Interviewer: The target is the ferrous iron transporter FeoA-like domain-containing protein from Phocaeicola sartorii.

Its sequence is: MKETNVKRRLSGGASPVPLSSLSVGEEAEIVGISRQCTGPQRRRLLDFGIVPGKKIKAVLQSAFGDTIGYFILGTVVGLRKEQAGLVFIKRDHE

The starting nanobody, numbered sequentially, is: DVQLQESGGGLVQAGGSLRLSCAASGSFPGFIVVGWWRQAPGKEREFVARIFDNGLTELADSVKGRFTISIDSAENTLALQMNRLKPEDTAVYYCFAFDEKEYWGQGTQVTVSS

The predicted pose of the binder on its target:
């Protein structure tokens, strides 16, 4: 039935993807913040606990769709899609 | 734009060691993740080892305990120490870096003879 190679990954790991690609209800592990993100913006993301190795889950989206709520380190933080696009993740255990 | 250059490949007997190095035109501590991949003849490119910008490392199961990955910030090089090499480690080894997009080196040949 499912005779494809879906369970067997191609030789090699998948590239990290932007956090903004995470749909509500999905969880991922943070890989890092792009070096294009500097200064106070970067510091604010780090203060939220957005650091490599931490789990993050998309839990809600604002009424206008421009802000996504993420659960990380026991709290929900809102990020605009532009900010989330500078954070990179890998999917859990695919 | 970032350019990566591997060195240190060669022919070695099984059980031996090699140390691969990768130099970059940019700073390695500035990438989200850097690492090594390899491709054996007739096979797909596969993950070997990587380091994230917080120092977290991951190694493929097939090389755990034998390979060590590190960054020398002073020399701005990424290294792969390969010990107890096996014929199955024969491949072209590629340096890899990621920040928003992928950067790949041209590769260095490692051949492990029986």
């Amino acid at each position: 039935m499912k005779e494809t190679n879906v369970k067997r990954r191609l030789s090699g790991g998948a590239s990290p993807v932007p956090l903004s690609s995470l749909s509500v209800g999905e969880e991922a592990e943070i890989v890092g913040i792009s070096r294009q993100c500097t200064g106070p913006q970067r510091r604010r993301l780090l203060d939220f606990g957005i650091v490599p190795g931490k789990k993050i889950k998309a839990v809600l989206q604002s009424a206008f769709g421009d802000t996504i709520g993420y659960f990380i380190l026991g709290t929900v933080v809102g990020l605009r899609k532009e900010q989330a696009g500078l954070v990179f993740i890998k999917r859990d255990h695919e | 734009d970032v350019q990566l250059q591997e060195s240190g490949g060669g022919l070695v007997q099984a059980g031996g060691s090699l140390r691969l190095s990768c130099a970059a035109s940019g700073s390695f501590p500035g990438f989200i993740v850097v690492g090594w991949w390899r491709q054996a003849p007739g096979k797909e490119r596969e993950f070997v080892a990587r380091i994230f910008d917080n120092g977290l490392t991951e190694l493929a199961d097939s090389v755990k305990g034998r390979f060590t990955i590190s960054i020398d910030s002073a020399e701005n090089t990424l290294a792969l120490q390969m010990n107890r090499l096996k014929p199955e480690d024969t491949a072209v080894y590629y340096c890899f870096a990621f920040d928003e997009k992928e950067y790949w080196g041209q590769g260095t040949q490692v051949t492990v003879s029986s």

Designer: All structures and outcomes here are computed predictions, not experimental measurements.

Interviewer: The first trial changes the binder's aspartate 99 to asparagine and glutamate 100 to tyrosine. Worth it?

Designer: Probably not; binding is predicted to fall. Two negative charges leave CDR3, but neither version has a reliable pose to explain the result. The starting design remains the template, the best so far, on which edits are made.

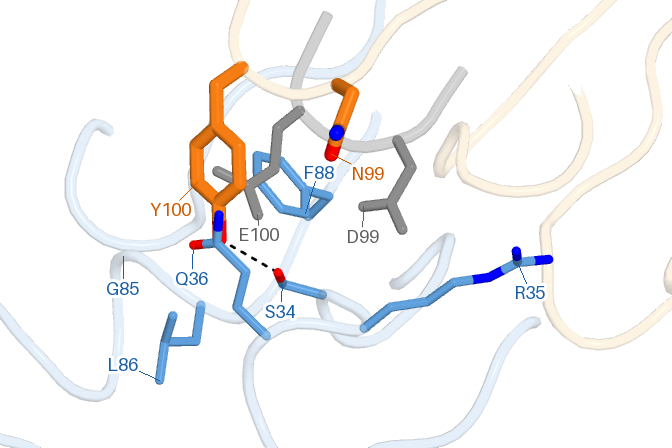
Aspartate 99 to asparagine and glutamate 100 to tyrosine, old side chains gray and new orange, with target Ser34, Arg35 and Gln36 in blue. The close-ups each come from a single predicted structure, whose polar contacts are dashed; the discussion ignores those that don't recur across predictions.

Interviewer: Gain, loss or no change from isoleucine 32 to phenylalanine and leucine 56 to methionine?

Designer: A predicted loss, so the template stays. CDR1 gets a bulky ring and CDR2 a more flexible side chain, but the binder's placement remains uncertain.

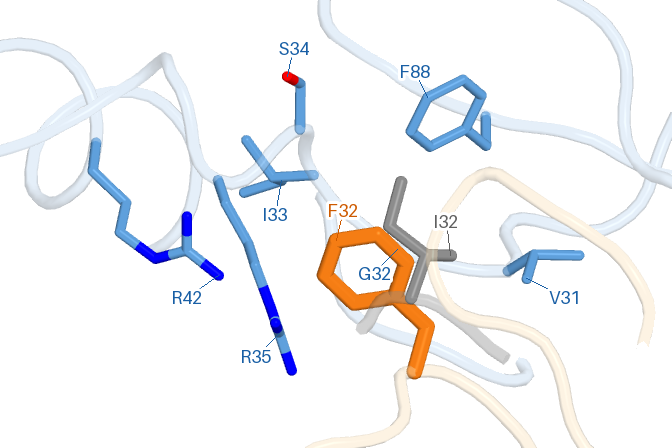
Isoleucine 32 to phenylalanine, with target Val31, Gly32, Ile33 and Phe88.

Interviewer: Is binding impaired by isoleucine 32 to asparagine and phenylalanine 52 to methionine?

Designer: Yes, in the prediction, and both are dropped. A CDR1 position turns polar and CDR2 loses a ring, with no trustworthy contacts to show which matters.

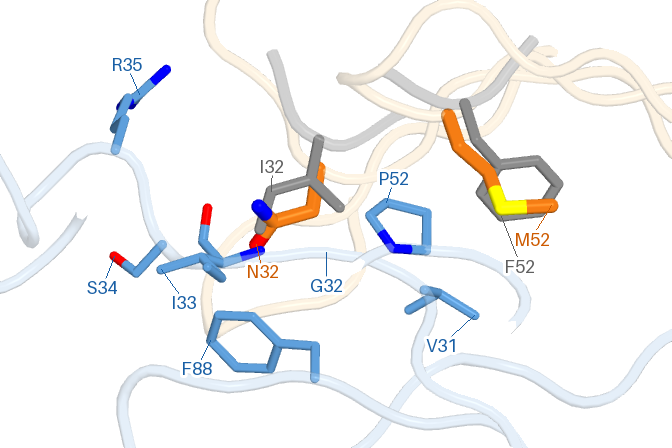
Isoleucine 32 to asparagine and phenylalanine 52 to methionine, with target Val31, Gly32 and Phe88.

Interviewer: Do glycine 30 to valine and leucine 56 to histidine push affinity up or down?

Designer: Down, as modelled. Valine restricts the CDR1 backbone and histidine makes CDR2 more polar, but without a settled pose the cause is unclear. The template stands.

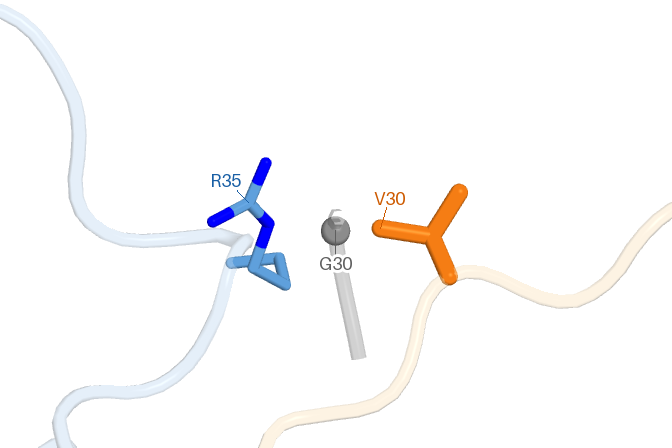
Glycine 30 to valine, with target Arg35.

Interviewer: Is phenylalanine 31 to tyrosine, with glutamate 102 to alanine, expected to enhance or reduce affinity?

Designer: Expected to reduce it, so neither is kept. Adding a hydroxyl in CDR1 and removing a charge from CDR3 still gives no dependable interface to interpret.

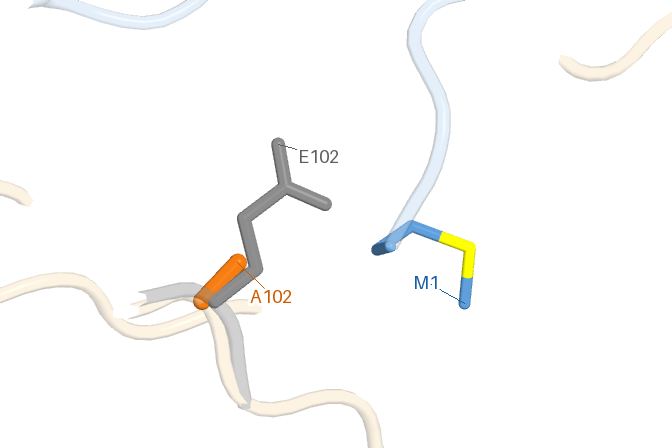
Glutamate 102 to alanine, with target Met1 and the old binder laid onto the new pose.

Interviewer: What about phenylalanine 98 to alanine and glutamate 100 to tryptophan? Worth it?

Designer: Probably not; weaker binding is predicted. CDR3 loses one aromatic side chain and gains another in place of a charge. Neither version docks convincingly, so the reason stays open and the template is unchanged.

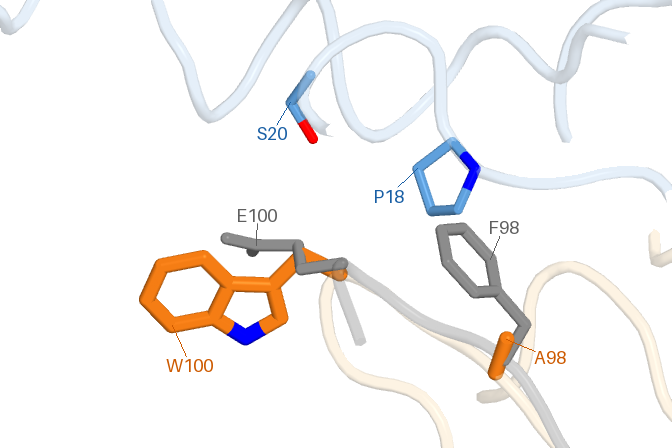
Phenylalanine 98 to alanine and glutamate 100 to tryptophan, with target Pro18 and Ser20 and the old binder laid onto the new pose.

Interviewer: Gain, loss or no change from aspartate 53 to serine and asparagine 54 to glycine?

Designer: A large predicted gain, and this becomes the template. The binder now has a well-defined pose. In CDR2, Ser53 hydrogen-bonds to the backbone of target Val31, while Gly54 just grazes target Pro52. Smaller, uncharged residues may let the loop lie against the target, and glycine allows turns that other residues resist. The edits come together, so neither gets sole credit.

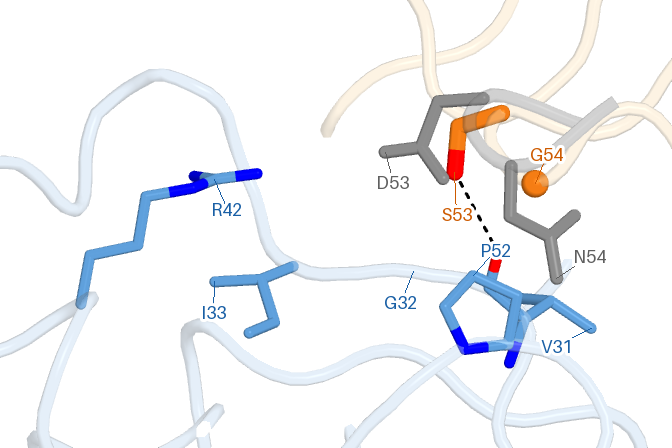
Aspartate 53 to serine and asparagine 54 to glycine, with target Val31 and Pro52.

Interviewer: Is binding impaired by phenylalanine 52 to tyrosine and phenylalanine 98 to leucine?

Designer: Yes, severely, in the prediction. In the template, binder Phe52 rests against target Val31, and binder Phe98 against target Ser15, Pro16 and Phe88. The variant has no reliable pose. Leucine may fit the proline and aromatic patch less well than a flat ring, or tyrosine's hydroxyl may be hard to accommodate. Both are dropped.

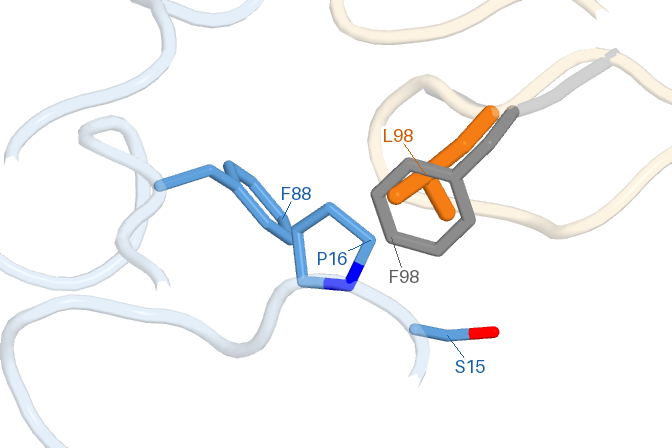
Phenylalanine 98 to leucine, with target Ser15, Pro16 and Phe88.

Interviewer: Do proline 29 to leucine and isoleucine 32 to leucine move affinity up or down?

Designer: Up, as modelled, and both CDR1 edits enter the template. Position 29 makes no lasting contact either way. Leu32 keeps isoleucine's packing against target Gly32 and Phe88 but gives up Val31 and Ile33, while binder Phe52 gains contact with target Lys90. Moving the side-chain branch outward, or removing proline's constraint, may let the loops settle better.

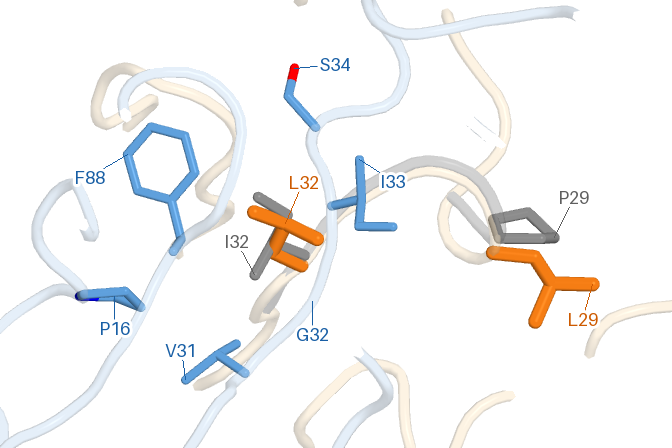
Proline 29 to leucine and isoleucine 32 to leucine, with target Val31, Gly32, Ile33 and Phe88.

Interviewer: Is leucine 29 to proline, with glutamate 58 to aspartate, expected to enhance or reduce affinity?

Designer: Expected to reduce it, so the template holds. Glu58 in CDR2 forms a salt bridge with target Lys90, whereas Asp58 has no steady partner. Being one carbon shorter, it probably cannot reach. Position 29 still makes no lasting contact, though the restored proline could affect the loop's shape.

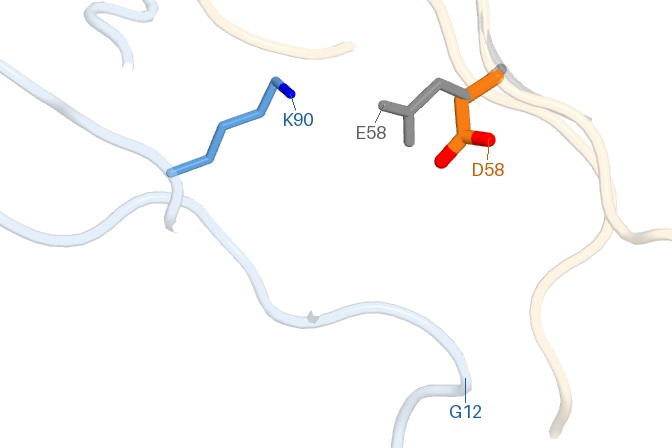
Glutamate 58 to aspartate, with target Gly12 and Lys90.

Interviewer: Is it worth changing phenylalanine 31 to tyrosine and glutamate 102 to asparagine?

Designer: Probably not; binding is predicted to fall. Binder Phe31 lies against target Arg35, which Tyr31 only brushes. Asn102 keeps glutamate's hydrogen bond to target Ser15 but loses the packing there. Aromatic rings pair well with arginine, so loosening that contact may be the cost. The template stays.

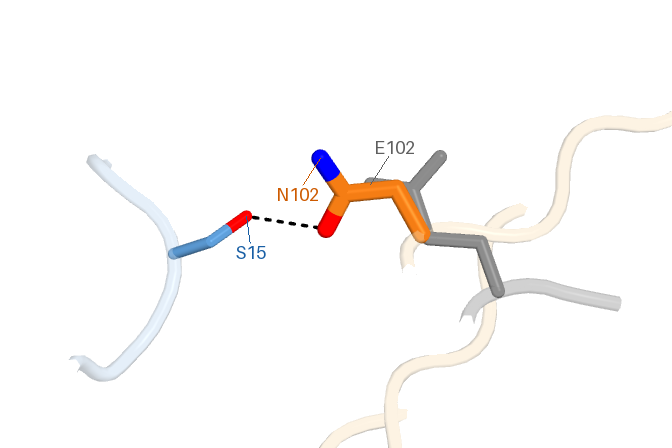
Glutamate 102 to asparagine, with target Ser15.

Interviewer: Gain, loss or no change from arginine 50 to leucine and phenylalanine 98 to aspartate?

Designer: A large predicted loss, with the pose no longer credible. Arg50 in CDR2 hydrogen-bonds to the backbone of target Gly12 and Ala14 and lies against Gly13. Leucine's side chain cannot make those bonds, and Asp98 would bring a charge to the largely nonpolar patch at target Pro16 and Phe88. Either could be responsible, and neither is kept.

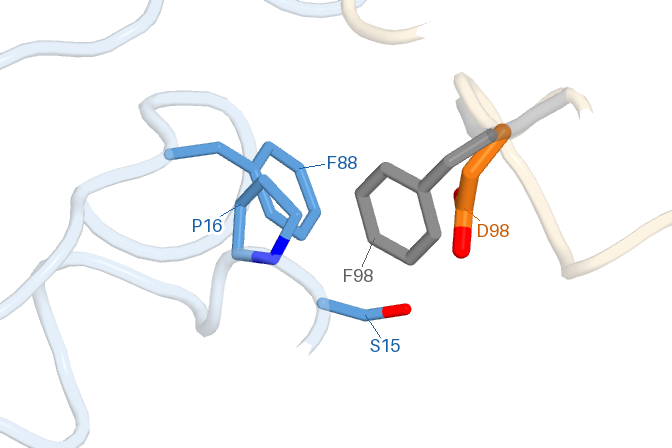
Phenylalanine 98 to aspartate, laid onto the template's pose, with target Ser15, Pro16 and Phe88.

Interviewer: Is binding impaired by phenylalanine 31 to histidine and glycine 54 to proline?

Designer: Yes, it is predicted to suffer badly, and the placement becomes uncertain. Histidine offers target Arg35 a smaller, more polar ring. Gly54 hardly meets target Pro52, so any harm from proline there may come through the shape of CDR2. The template is unchanged.

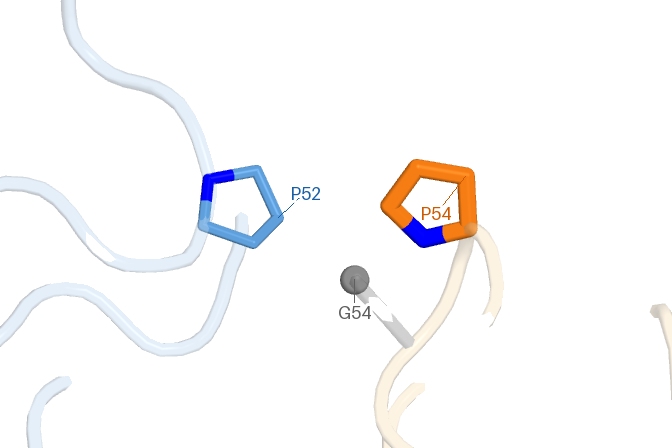
Glycine 54 to proline, with target Pro52.

Interviewer: Would phenylalanine 98 to leucine and aspartate 99 to threonine push affinity up or down?

Designer: Far down, as modelled, so both are dropped. Binder Asp99 nestles against target Ser34 and Arg35, hydrogen-bonds to the serine and the arginine's backbone, and forms a salt bridge with that arginine. The variant has no dependable pose. Neutral threonine cannot replace the salt bridge, and Leu98 again removes the ring beside target Pro16 and Phe88, so both may contribute.

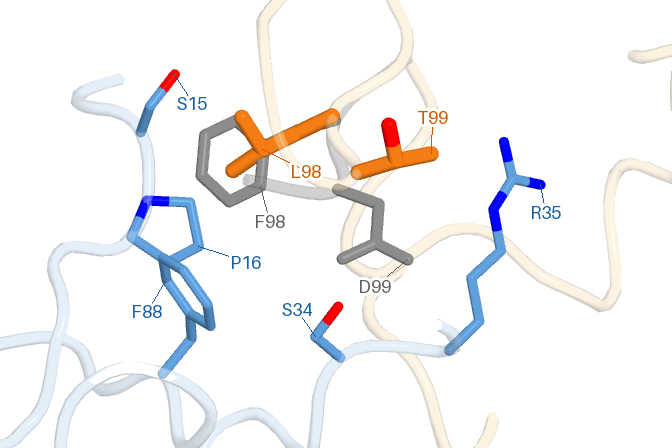
Phenylalanine 98 to leucine and aspartate 99 to threonine, laid onto the template's pose, with target Pro16, Ser34, Arg35 and Phe88.

Interviewer: Are leucine 32 to proline and phenylalanine 52 to valine expected to enhance or reduce affinity?

Designer: Expected to reduce it. Pro32 still meets target Gly32 and Phe88, while Val52 keeps target Val31 but loses Lys90. In the framework, Trp37 picks up target Leu10, and Phe47 trades packing against target Gly13 for a backbone hydrogen bond with target Ser11. Binder Phe98 loses target Ser15, and binder Arg50 comes near target Lys90, another positive charge. This suggests a shifted, less favorable fit. The template stands.

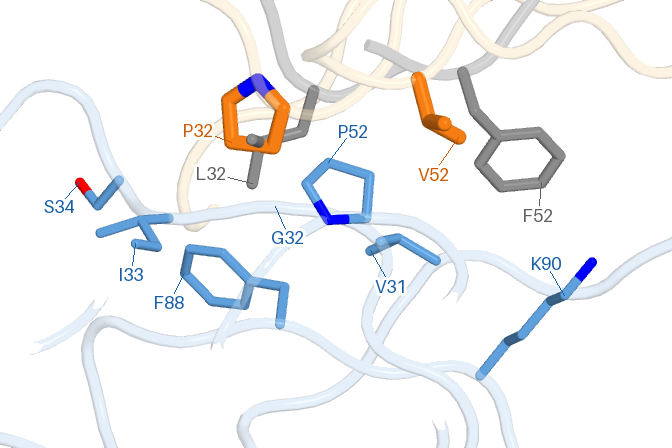
Leucine 32 to proline and phenylalanine 52 to valine, with target Val31, Gly32, Phe88 and Lys90.

Interviewer: How about phenylalanine 31 to asparagine and arginine 50 to lysine? Worth it?

Designer: Probably not; binding is predicted to fall sharply, and no clear pose survives. Lysine keeps the charge but lacks arginine's broad array of hydrogen-bond donors, which may be needed for the backbone of target Gly12 and Ala14. Asn31 also removes the ring against target Arg35. Neither carries forward.

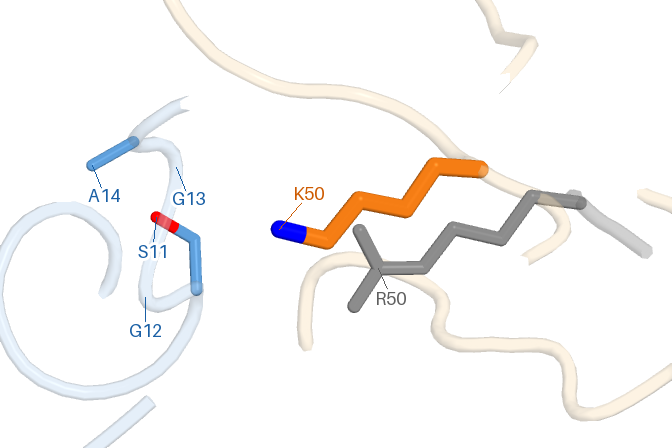
Arginine 50 to lysine, with target Gly12, Gly13 and Ala14.

Interviewer: Gain, loss or no change from phenylalanine 31 to tyrosine and phenylalanine 98 to methionine?

Designer: A large predicted loss, again without a reliable pose. Methionine is hydrophobic but flexible, and may not match a ring against target Ser15, Pro16 and Phe88. Tyr31 may also loosen the contact with target Arg35. The template stays.

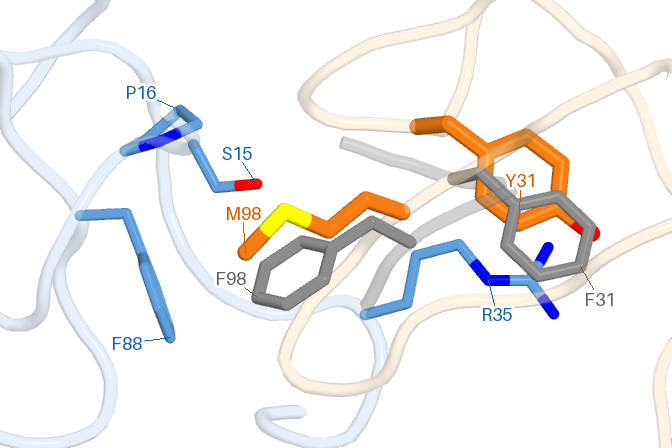
Phenylalanine 31 to tyrosine and phenylalanine 98 to methionine, with target Ser15, Pro16, Arg35 and Phe88.

Interviewer: Is binding impaired by phenylalanine 96 to leucine and glutamate 102 to asparagine?

Designer: Not at all; it is predicted to improve, and both CDR3 edits join the template. Phe96 only skims target Ser15, and Leu96 makes no steady contact. Asn102 retains the hydrogen bond to that serine without glutamate's packing. These contacts don't explain the gain. It does suggest that Tyr31 is the likelier liability in its earlier pairing with Asn102.

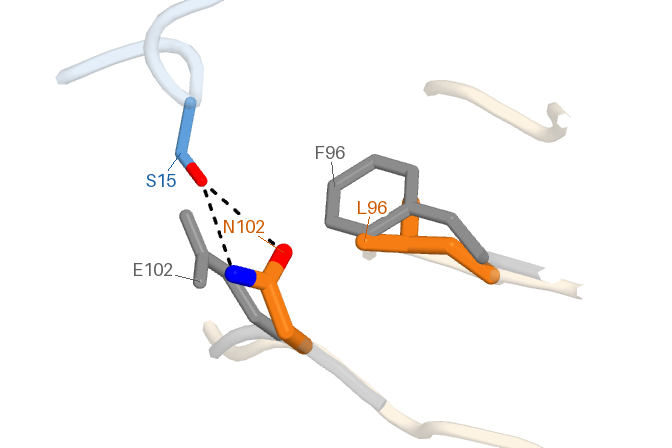
Phenylalanine 96 to leucine and glutamate 102 to asparagine, with target Ser15.

Interviewer: Which design is best overall?

Designer: That template, which has a confidently modelled interface and is predicted to bind far better than the start. It carries Leu29, Leu32, Ser53, Gly54, Leu96 and Asn102.

Its sequence is: DVQLQESGGGLVQAGGSLRLSCAASGSFLGFLVVGWWRQAPGKEREFVARIFSGGLTELADSVKGRFTISIDSAENTLALQMNRLKPEDTAVYYCLAFDEKNYWGQGTQVTVSS

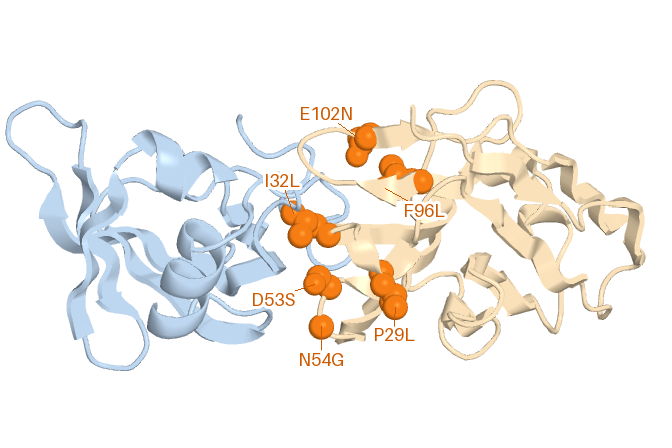
The whole final complex, target pale blue and binder pale orange, with side chains that differ from the start as orange spheres.

Interviewer: What does this target want from a binder?

Designer: The predictions favor a hydrophobic center: binder Phe98 against target Pro16 and Phe88, Leu32 against target Gly32 and Phe88, Val33 against target Pro16, and Phe52 against target Val31 and Lys90. Framework Trp37 and Phe47 cover target Gly13.

Around that center, they favor polar side chains with suitable reach. Binder Arg50 bonds to the backbone of target Ala14, Glu58 pairs with target Lys90, and Asp99 pairs with target Arg35, which binder Phe31 also flanks. Binder Glu100 hydrogen-bonds to target Ser34 and Gln36, and binder Asn102 to target Ser15. Small residues at binder positions 53 and 54 are favored too, perhaps for loop shape, since neither is among the final design's main contacts.

The predictions argue against replacing the binder's phenylalanines at 31, 52 and 98, putting proline at 32 or 54, removing the charge at 99, or assuming that lysine can stand in for Arg50 or aspartate for Glu58. Each warning rests on paired edits, so the share of any single position remains an inference.